The target is a site-specific DNA-methyltransferase (adenine-specific) from Actinomycetes.

Target sequence: MSQIEPYVPRRFRTYVEPFVGGGSLFLHLQPVQAVLNDACIPLVEVWRAVRDDPDGVYAEATRRPLAKEAYYAARAERGGSASERGGRFIYLNKGAFNGLYRVNLKGEFNVPWGAPKSSFIADLDNLRAISEIASTERVELMHGDFQAAMDVAGDGDFVFVDPPYVTSHNNNGFIEYNEKIFSWHDQIRLAASVRAAARRGATLLVTNARHSSISDLYAGFETVVLERPSTIAAAPGKRGRVEELLVIAKEH

Starting nanobody sequence: EVQLLESGGGEVQPGGSLRLSCAASGFTVSSYAMSWYRQAPGKQREWVSVILVNGGTNYAESVKGRFTISRDNAKNTLYLQMSSLRAEDTAVYYCVRRVIGLFDSFGDDDTYWGQGTLVTVKP

Predicted starting complex, target first:
């Protein structure tokens, strides 16, 4: 966050986030006009549930103890109201191995119990704050391919692009999972879409893996190496450091 | 360096009023969500109020209609105006710079707490 903030434009019209995820930059900036997108339908449902009923989401997220048996019982549940599904998602995300929540495009969640060190799941005032921020009249939540959100961006808009990190060579298990949801072909499509948005007058910040294959896709744009602590360490309680690439895409 | 310094606490009779202040340094108050929390003796800390970057405010049900959060950007200061005070409002009050996140743990990354100011409402 702090390493990215110096590059955020001081003024912009629409804020666009094609891969919103947990929305850390959106929630920090609190823009009055935004388009937020993610391909993960259950994740977008969490956003809508928190926007519309933060208290109900909180009640569902916190009604179970953060414990192995309760985690697997919650993981096995299907259906429920929007608030029940959203609260369950937050609960499962906290209990998941390495704190990662991975939902395939079919909406199936299969991550094992992670035995998190903290018993904290959610805070009601935090969810109410998110509800207020996301309820700003010109904040739109979308789900789908990144292209639809990218196509919104034009002159004077600001886009933050934080896709799954995939390089041109992928032979590791974790990288294989990301490839199933975001392929190298998708990286090429994304880079082309970033260039097109920049030509339309948008300013884009793109984060990605520090790798020559990624740098080559964004040739001609300014790049900066970021070093940040990993919230997903190789072992619980360890604080790792990873290098990432920040691409600053804009044209004149 | 981020610093938060609360003041304005003291003793007050039931039904009375106090105004708490939180002088901030090392950052701009209007650029962050700012909150008040309180902790009564022997109890867990509880949220009281928040003011968001966009100026939106929220309150715990127990204080709604009696307390008002505000900020003065020129003085870089957060306020809590408390009125109609009750014995159950007796606590140490803390100024807090919040991190808001869909999946973030409260109190972990980049959350800063003041040292607190004691408010005592006489029985």
């Amino acid at each position: 966050m702090s390493q990215i903030e110096p590059y955020v434009p001081r003024r912009f019209r629409t804020y666009v986030e094609p891969f919103v995820g947990g929305g850390s930059l959106f929630l920090h900036l609190q823009p009055v006009q935004a388009v937020l997108n993610d391909a993960c339908i259950p994740l977008v449902e969490v956003w809508r549930a928190v926007r519309d009923d933060p208290d109900g989401v909180y009640a569902e997220a916190t009604r179970r103890p953060l414990a192995k048996e309760a985690y697997y019982a919650a993981r096995a549940e299907r259906g429920g109201s929007a608030s029940e599904r959203g609260g369950r998602f937050i609960y499962l995300n906290k209990g998941a191995f390495n704190g990662l929540y991975r939902v395939n495009l079919k909406g199936e969640f299969n991550v094992p119990w992670g035995a998190p060190k903290s018993s904290f799941i959610a805070d009601l005032d935090n969810l109410r704050a998110i509800s207020e921020i996301a309820s700003t009249e010109r904040v739109e939540l979308m789900h789908g391919d990144f292209q639809a959100a990218m196509d919104v961006a034009g002159d004077g808009d600001f886009v933050f692009v934080d896709p799954p990190y995939v390089t041109s060579h992928n032979n590791n298990g974790f990288i294989e999972y990301n490839e199933k949801i975001f392929s190298w072909h998708d990286q090429i499509r994304l880079a082309a879409s970033v260039r097109a948005a920049a030509r339309r007058g948008a300013t884009l910040l793109v984060t990605n893996a520090r790798h020559s294959s990624i740098s080559d896709l964004y040739a001609g744009f300014e790049t900066v190496v970021l070093e940040r602590p990993s919230t997903i360490a190789a072992a619980p309680g360890k604080r790792g450091r990873v290098e990432e690439l920040l691409v600053i895409a804009k044209e004149h | 360096e981020v610093q938060l310094l609360e003041s304005g606490g003291g003793e007050v009779q039931p039904g009375g009023s106090l105004r708490l202040s939180c002088a901030a340094s090392g950052f701009t108050v209007s650029s962050y969500a700012m909150s008040w929390y309180r902790q009564a003796p022997g109890k867990q800390r509880e949220w009281v109020s928040v003011i968001l970057v966009n100026g939106g405010t929220n309150y715990a049900e127990s204080v709604k209609g009696r307390f008002t959060i505000s900020r003065d950007n020129a003085k870089n200061t957060l306020y809590l105006q408390m009125s109609s005070l009750r014995a159950e409002d007796t606590a140490v009050y803390y100024c807090v710079r919040r991190v808001i996140g869909l999946f973030d743990s409260f109190g972990d990354d980049d959350t800063y707490w003041g040292q607190g100011t004691l408010v005592t409402v006489k029985p």

Every structure and binding verdict here comes from computation, not from experiment.

## Mutant 1: Phe106Asp

Phe106Asp, in the binder's CDR3 (numbering runs sequentially along each chain), is predicted to be neutral. The phenylalanine rests against target Phe120 and Asp123, whereas the aspartate forms a salt bridge with target Lys94. The new charge pair may roughly repay the lost packing. The starting sequence remains the working design.

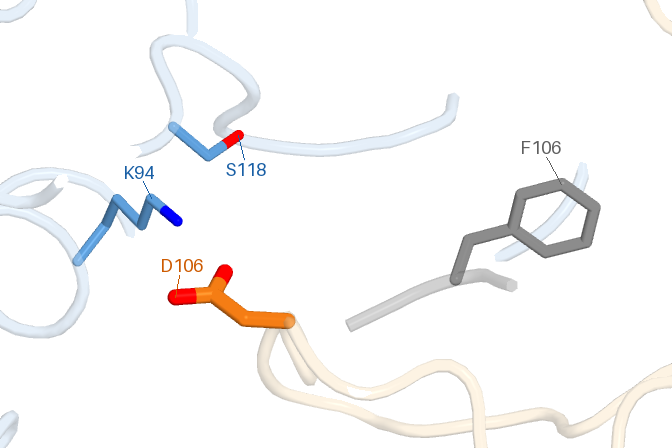
Phe106Asp with target Lys94 and Ser118, the old binder overlaid on the new pose; the old side chain is gray, the new one orange and target residues blue. In every panel, a dashed line is a polar contact in that particular model; the discussion ignores those that don't recur across predictions.

## Mutant 2: Val53Arg

With Val53Arg in CDR2, the modelled interface improves. Valine lies against target Gln30 and hydrogen-bonds to it through the main chain. The longer arginine reaches the backbone of target His28 with a hydrogen bond, while binder Asn54 picks up a backbone bond to Gln30. This added polar anchoring may account for the gain, and the mutation joins the working design.

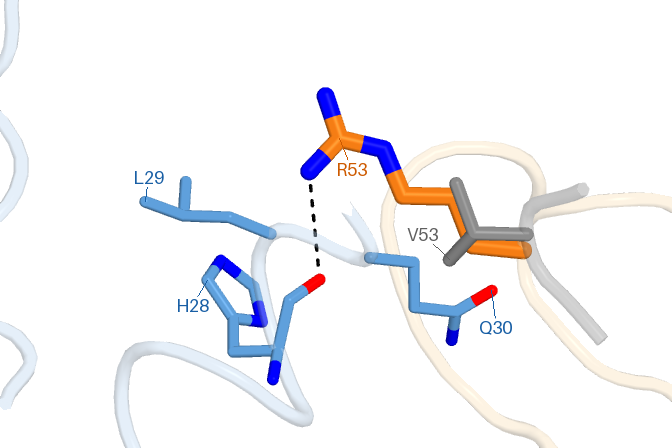
Val53Arg beside target His28, Leu29 and Gln30.

## Mutant 3: Asn58Leu

Asn58Leu, also in CDR2, brings a large predicted gain. The asparagine, hydrogen-bonded to target Glu132 in the starting model, only grazes target Arg128 and Glu132 in the working design. Leucine settles against target Arg128 and Ala129, where the arginine's aliphatic stem and the alanine's methyl plausibly suit a nonpolar partner. Elsewhere, binder Leu102 gains contact with target Ile130, and binder Lys64 no longer sits near the like-charged Arg128. Leu58 is carried forward.

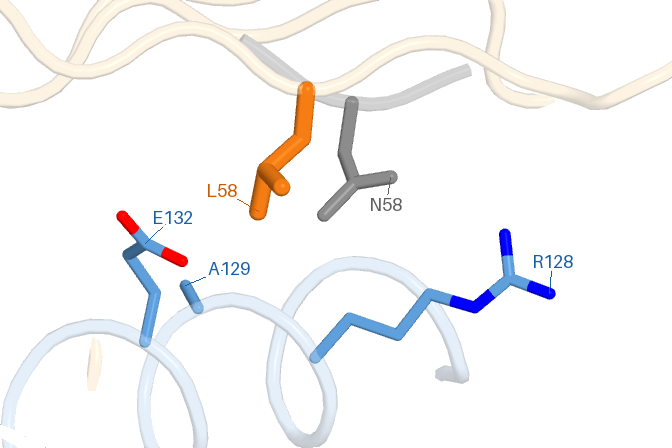
Asn58Leu with target Arg128, Ala129 and Glu132.

## Mutant 4: Val99Glu and Gly107Pro

The CDR3 pair Val99Glu and Gly107Pro is computed to be favorable. Valine only brushes target Asn126, while glutamate hydrogen-bonds to target His28. Position 107 has no lasting target contact before or after, though proline could stiffen the loop.

Binder Arg53 and Ile100 gain packing against target Gln30 and Ile133, respectively, and binder Ser105 bonds to target Lys94. Hydrogen bonds from binder Tyr37 to target Asp123 and from binder Leu102 to target Gly22 disappear. Credit cannot be divided between the mutations, and both enter the working design.

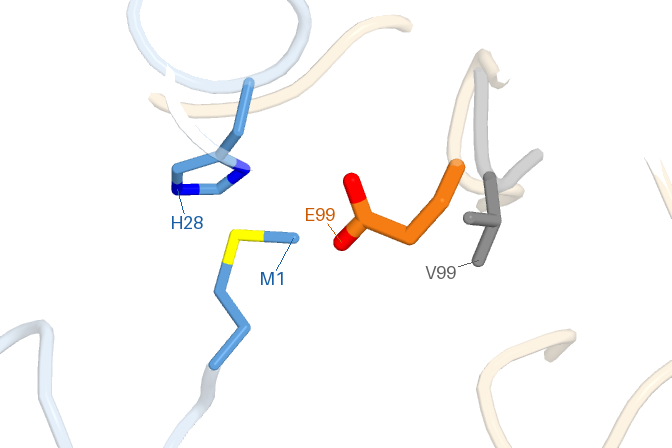
Val99Glu with target Met1 and His28.

## Mutant 5: Ile100Ser and Gly101His

A mutant combining Ile100Ser and Gly101His in CDR3 is predicted to bind worse. Isoleucine covers a nonpolar patch formed by target Leu27, Ala129, Ile130 and Ile133. Serine keeps only Leu27 and adds a hydrogen bond to target Asn126. Histidine preserves the glycine's backbone bond to Asn126 and leans on target Gly22 and Ser24. Lost hydrophobic coverage is a likely cause, although the histidine's own effect is not isolated. Neither mutation is kept.

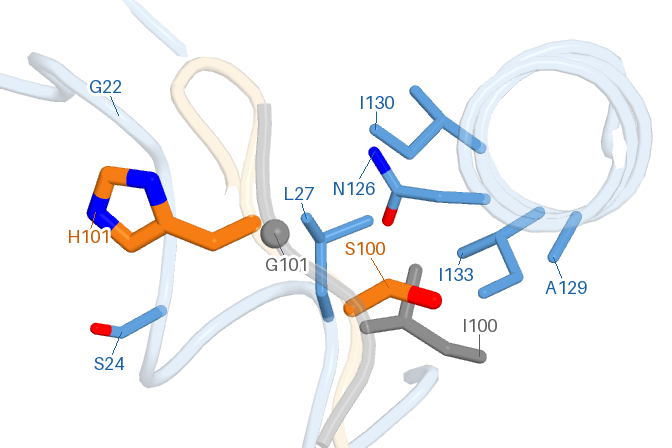
Ile100Ser and Gly101His among target Gly22, Ser24, Leu27, Asn126, Ala129, Ile130 and Ile133.

## Mutant 6: Arg53Val

Arg53Val restores the original CDR2 residue and leaves predicted binding about the same. Valine retains the packing and backbone bond with target Gln30 but gives up target His28 and Leu29, and binder Asn54 loses its bond to Gln30. Arginine's earlier advantage thus seems to depend on the surrounding sequence, for reasons the contacts do not reveal. The working design keeps Arg53.

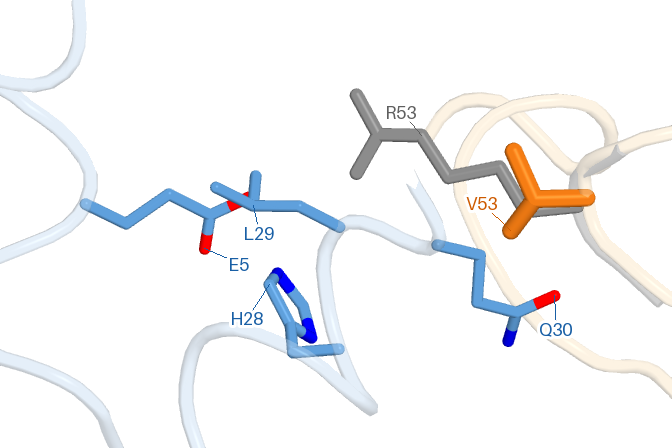
Arg53Val near target Glu5, His28, Leu29 and Gln30.

## Mutant 7: Tyr32Arg and Phe103Gly

When Tyr32Arg in CDR1 accompanies Phe103Gly in CDR3, the modelled interface deteriorates sharply. Arginine maintains the tyrosine's contact with target His28 and adds a salt bridge to target Glu5. Glycine vacates the pocket that phenylalanine fills among target Gly22, Leu43, Phe89, Ile90 and Asn93, making just a backbone hydrogen bond to Asn93. Emptying this mostly hydrophobic pocket is the likelier source of the loss, though the pairing leaves that unproven. Both mutations are dropped.

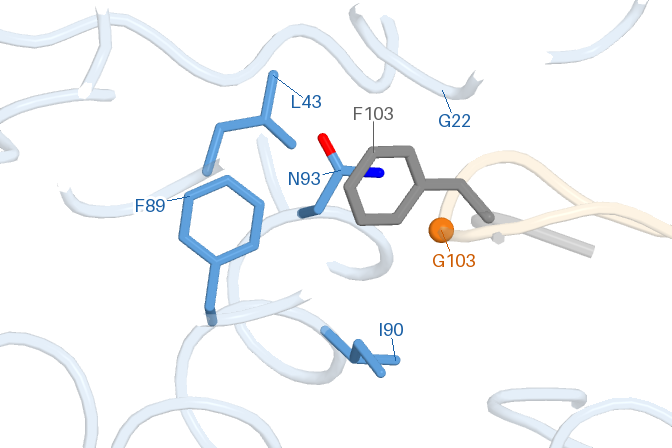
Phe103Gly with target Gly22, Leu43, Phe89, Ile90 and Asn93.

## Mutant 8: Phe106Asp in a new background

Phe106Asp, now made in the updated CDR3, again yields no appreciable predicted change. Here the phenylalanine only skims target Phe120 and Asp123, and the aspartate finds no stable partner, so the ring probably contributes little. The salt bridge from binder Arg98 to target Asp125 and the hydrogen bond from binder Ser105 to target Lys94 vanish without evident cost. Phe106 stays.

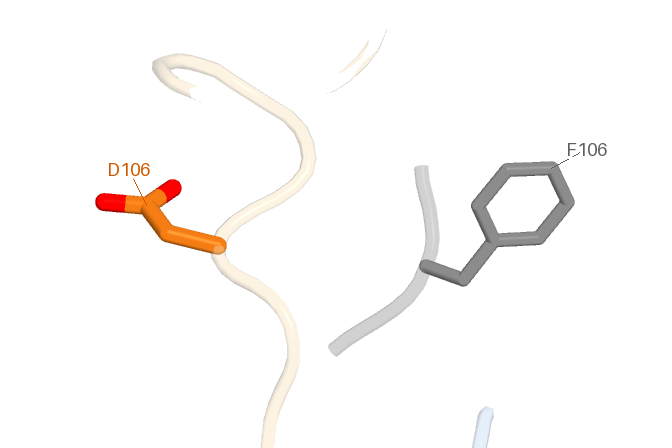
Phe106Asp, with the old binder overlaid on the new pose and no target residue near enough to draw.

## Mutant 9: Phe106Leu

At the same CDR3 position, Phe106Leu is predicted to be deleterious. Leucine packs against target Phe120, binder Asp104 is no longer close to the like-charged target Asp123, and binder Ser105 loses its bond to target Lys94. These contacts do not explain the result, since aspartate at 106 loses that same bond without penalty. The working design is unchanged.

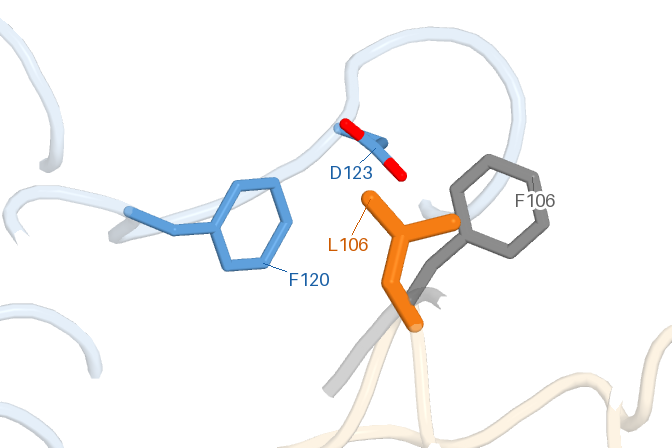
Phe106Leu next to target Phe120 and Asp123.

## Mutant 10: Asp109Gly

Asp109Gly, further along CDR3, is computed to be neutral. Neither residue engages the target consistently. The model loses the hydrogen bonds from binder Glu99 to target His28 and from binder Ser105 to target Lys94, along with binder Phe103's contact with target Ile90, which suggests that none of these is essential. The mutation is not adopted.

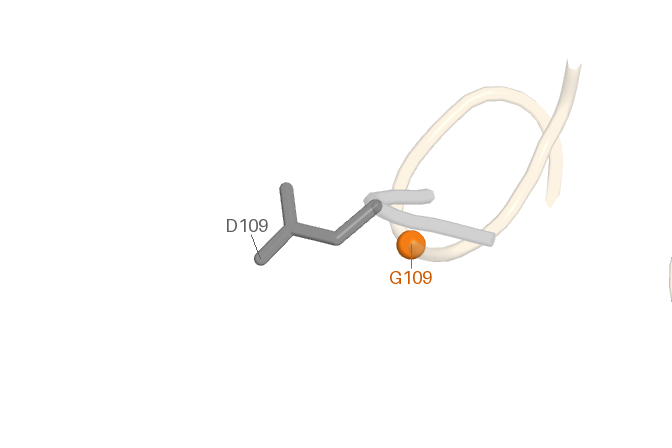
Asp109Gly, with no target residue close enough to be shown.

## Mutant 11: Leu102Val and Phe103Leu

Together, the CDR3 mutations Leu102Val and Phe103Leu produce a large predicted loss. Valine still meets target Gly22, Val46, Trp47 and Ile130, and adds a main-chain hydrogen bond with Gly22. Leucine at 103 retains only target Leu43 from the phenylalanine's pocket. Further off, binder Arg53 lets go of target Gln30, and binder Glu99 trades its bond to target His28 for contact with target Met1.

As with Mutant 7, an underfilled pocket is a reasonable reading, so hydrophobicity without the ring's size and shape may not suffice. The valine could share the blame, and neither mutation is retained.

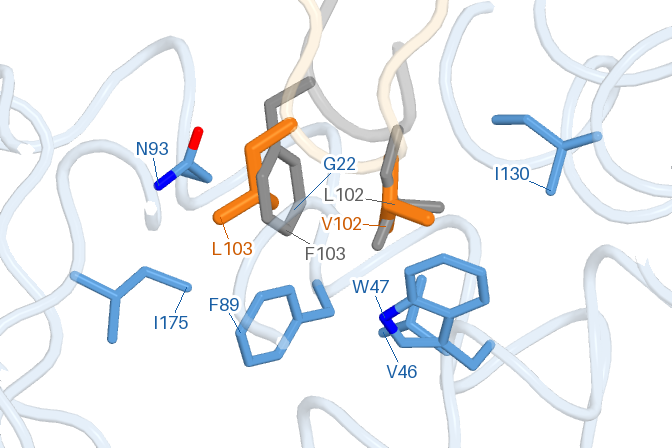
Leu102Val and Phe103Leu among target Gly22, Val46, Trp47, Phe89, Asn93, Ile130 and Ile175.

## Mutant 12: Leu58Tyr

Leu58Tyr in CDR2 is computed to be strongly unfavorable. Tyrosine leaves the leucine's site on target Arg128 and Ala129 to lie against target Glu132 and hydrogen-bond with it. Packing also lapses between binder Leu52, Arg53 and Ile100 and target Glu132, Gln30 and Ile133, respectively, hinting that the bulky ring displaces its neighbors. Both asparagine and tyrosine fall short here, consistent with a preference for a medium-sized aliphatic group. Leu58 remains.

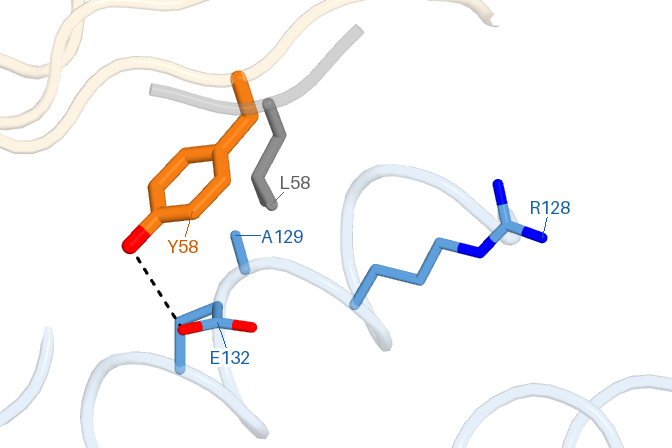
Leu58Tyr with target Arg128, Ala129 and Glu132.

## Mutant 13: Ile100Thr

With Ile100Thr in CDR3, the nanobody is predicted to bind far worse. Threonine holds on to target Leu27 and Ile130 but no longer reaches Ala129 or Ile133. Binder Leu102 gains contact with target Val50 and a backbone bond to target Gly22, while binder Asp104 comes away from target Phe120, Asp123 and Asn126. Threonine is branched like isoleucine but smaller and polar, so this single mutation supports the inference that the patch needs full nonpolar coverage. Ile100 is kept.

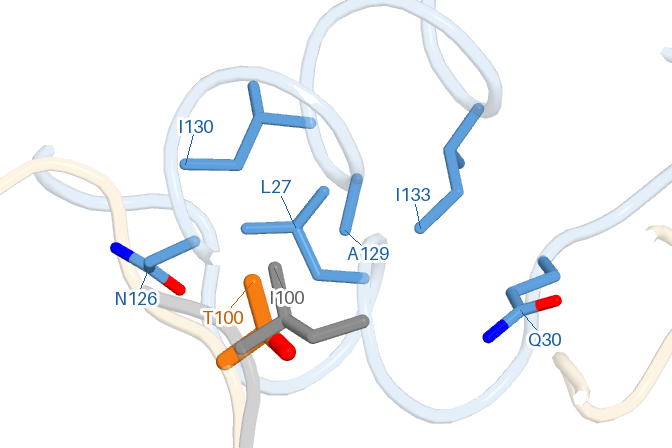
Ile100Thr amid target Leu27, Gln30, Asn126, Ala129, Ile130 and Ile133.

## Mutant 14: Gly56Asn

Gly56Asn in CDR2 makes little difference to predicted binding. Glycine has no regular target partner, whereas asparagine touches and hydrogen-bonds to target Glu132. Meanwhile, binder Asn54 loses its backbone bond to target Gln30. The changes may cancel, or the new bond may merely replace one to water. The working design retains Gly56.

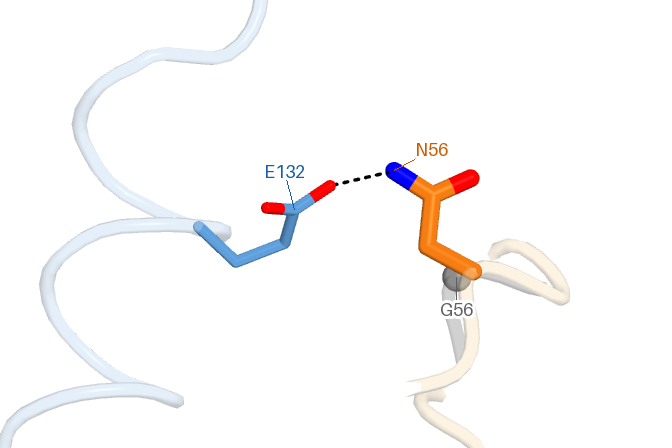
Gly56Asn beside target Glu132.

## Mutant 15: Leu52Asn and Asp104Leu

Combining Leu52Asn in CDR2 with Asp104Leu in CDR3 is predicted to be highly deleterious. Binder Leu52 lies on target Glu132 and Ile133; asparagine still meets Ile133, hydrogen-bonds to Glu132 and reaches target Gln30. Leucine at 104 keeps the backbone bond to target Lys94 and removes a negative charge near target Asp123, but forfeits the aspartate's packing with target Phe120 and Asn126. Binder Glu99 and Ser105 also lose their hydrogen bonds to the target.

The cost could come from placing a polar amide against Ile133, from loosening CDR3, or from both. Neither mutation is carried forward.

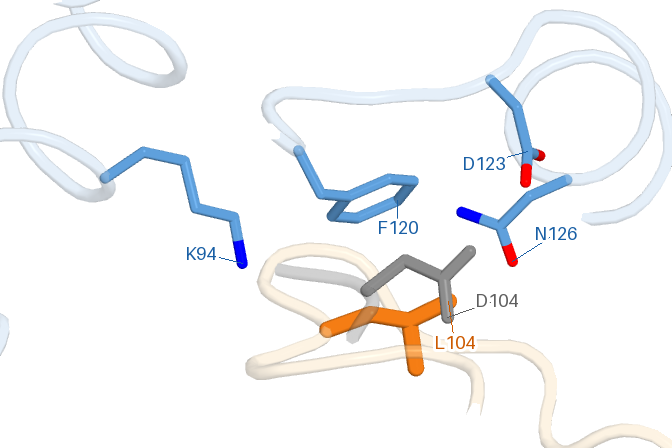
Asp104Leu with target Lys94, Phe120, Asp123 and Asn126.

## The resulting design and what the predictions favor

The best design overall is Mutant 4, which carries Val53Arg, Asn58Leu, Val99Glu and Gly107Pro. It is predicted to bind far better than the starting nanobody, and its interface is modelled with confidence.

Final sequence: EVQLLESGGGEVQPGGSLRLSCAASGFTVSSYAMSWYRQAPGKQREWVSVILRNGGTLYAESVKGRFTISRDNAKNTLYLQMSSLRAEDTAVYYCVRREIGLFDSFPDDDTYWGQGTLVTVKP

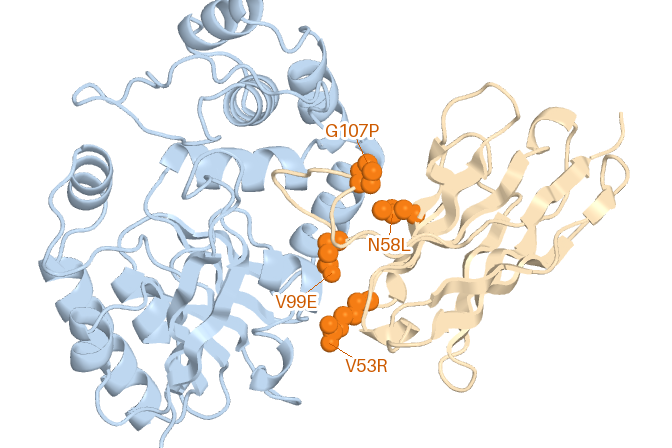
The whole final complex, with the target pale blue, the binder pale orange and side chains that differ from the start as orange spheres.

The predictions favor a hydrophobic core in the binder's CDR3. Ile100 spans target Leu27, Ala129, Ile130 and Ile133, Leu102 lies against target Val46 and Trp47, and the Phe103 ring fills the pocket around target Leu43 and Phe89. In CDR2, they favor leucine at 58, against target Arg128 and Ala129, over asparagine or tyrosine. The evidence is most direct for binder positions 58 and 100, while the case for retaining Leu52, Leu102, Phe103 and Asp104 rests on paired mutations.

Around this core, polar contacts to target His28, Gln30 and Lys94 appear more negotiable. In the final background, the binder tolerates valine at 53, asparagine at 56, aspartate at 106 or glycine at 109, though leucine at 106 is disfavored. The models argue against shrinking the core side chains or making them polar, and against giving up nonpolar packing for a hydrogen bond to target Glu132 or Asn126.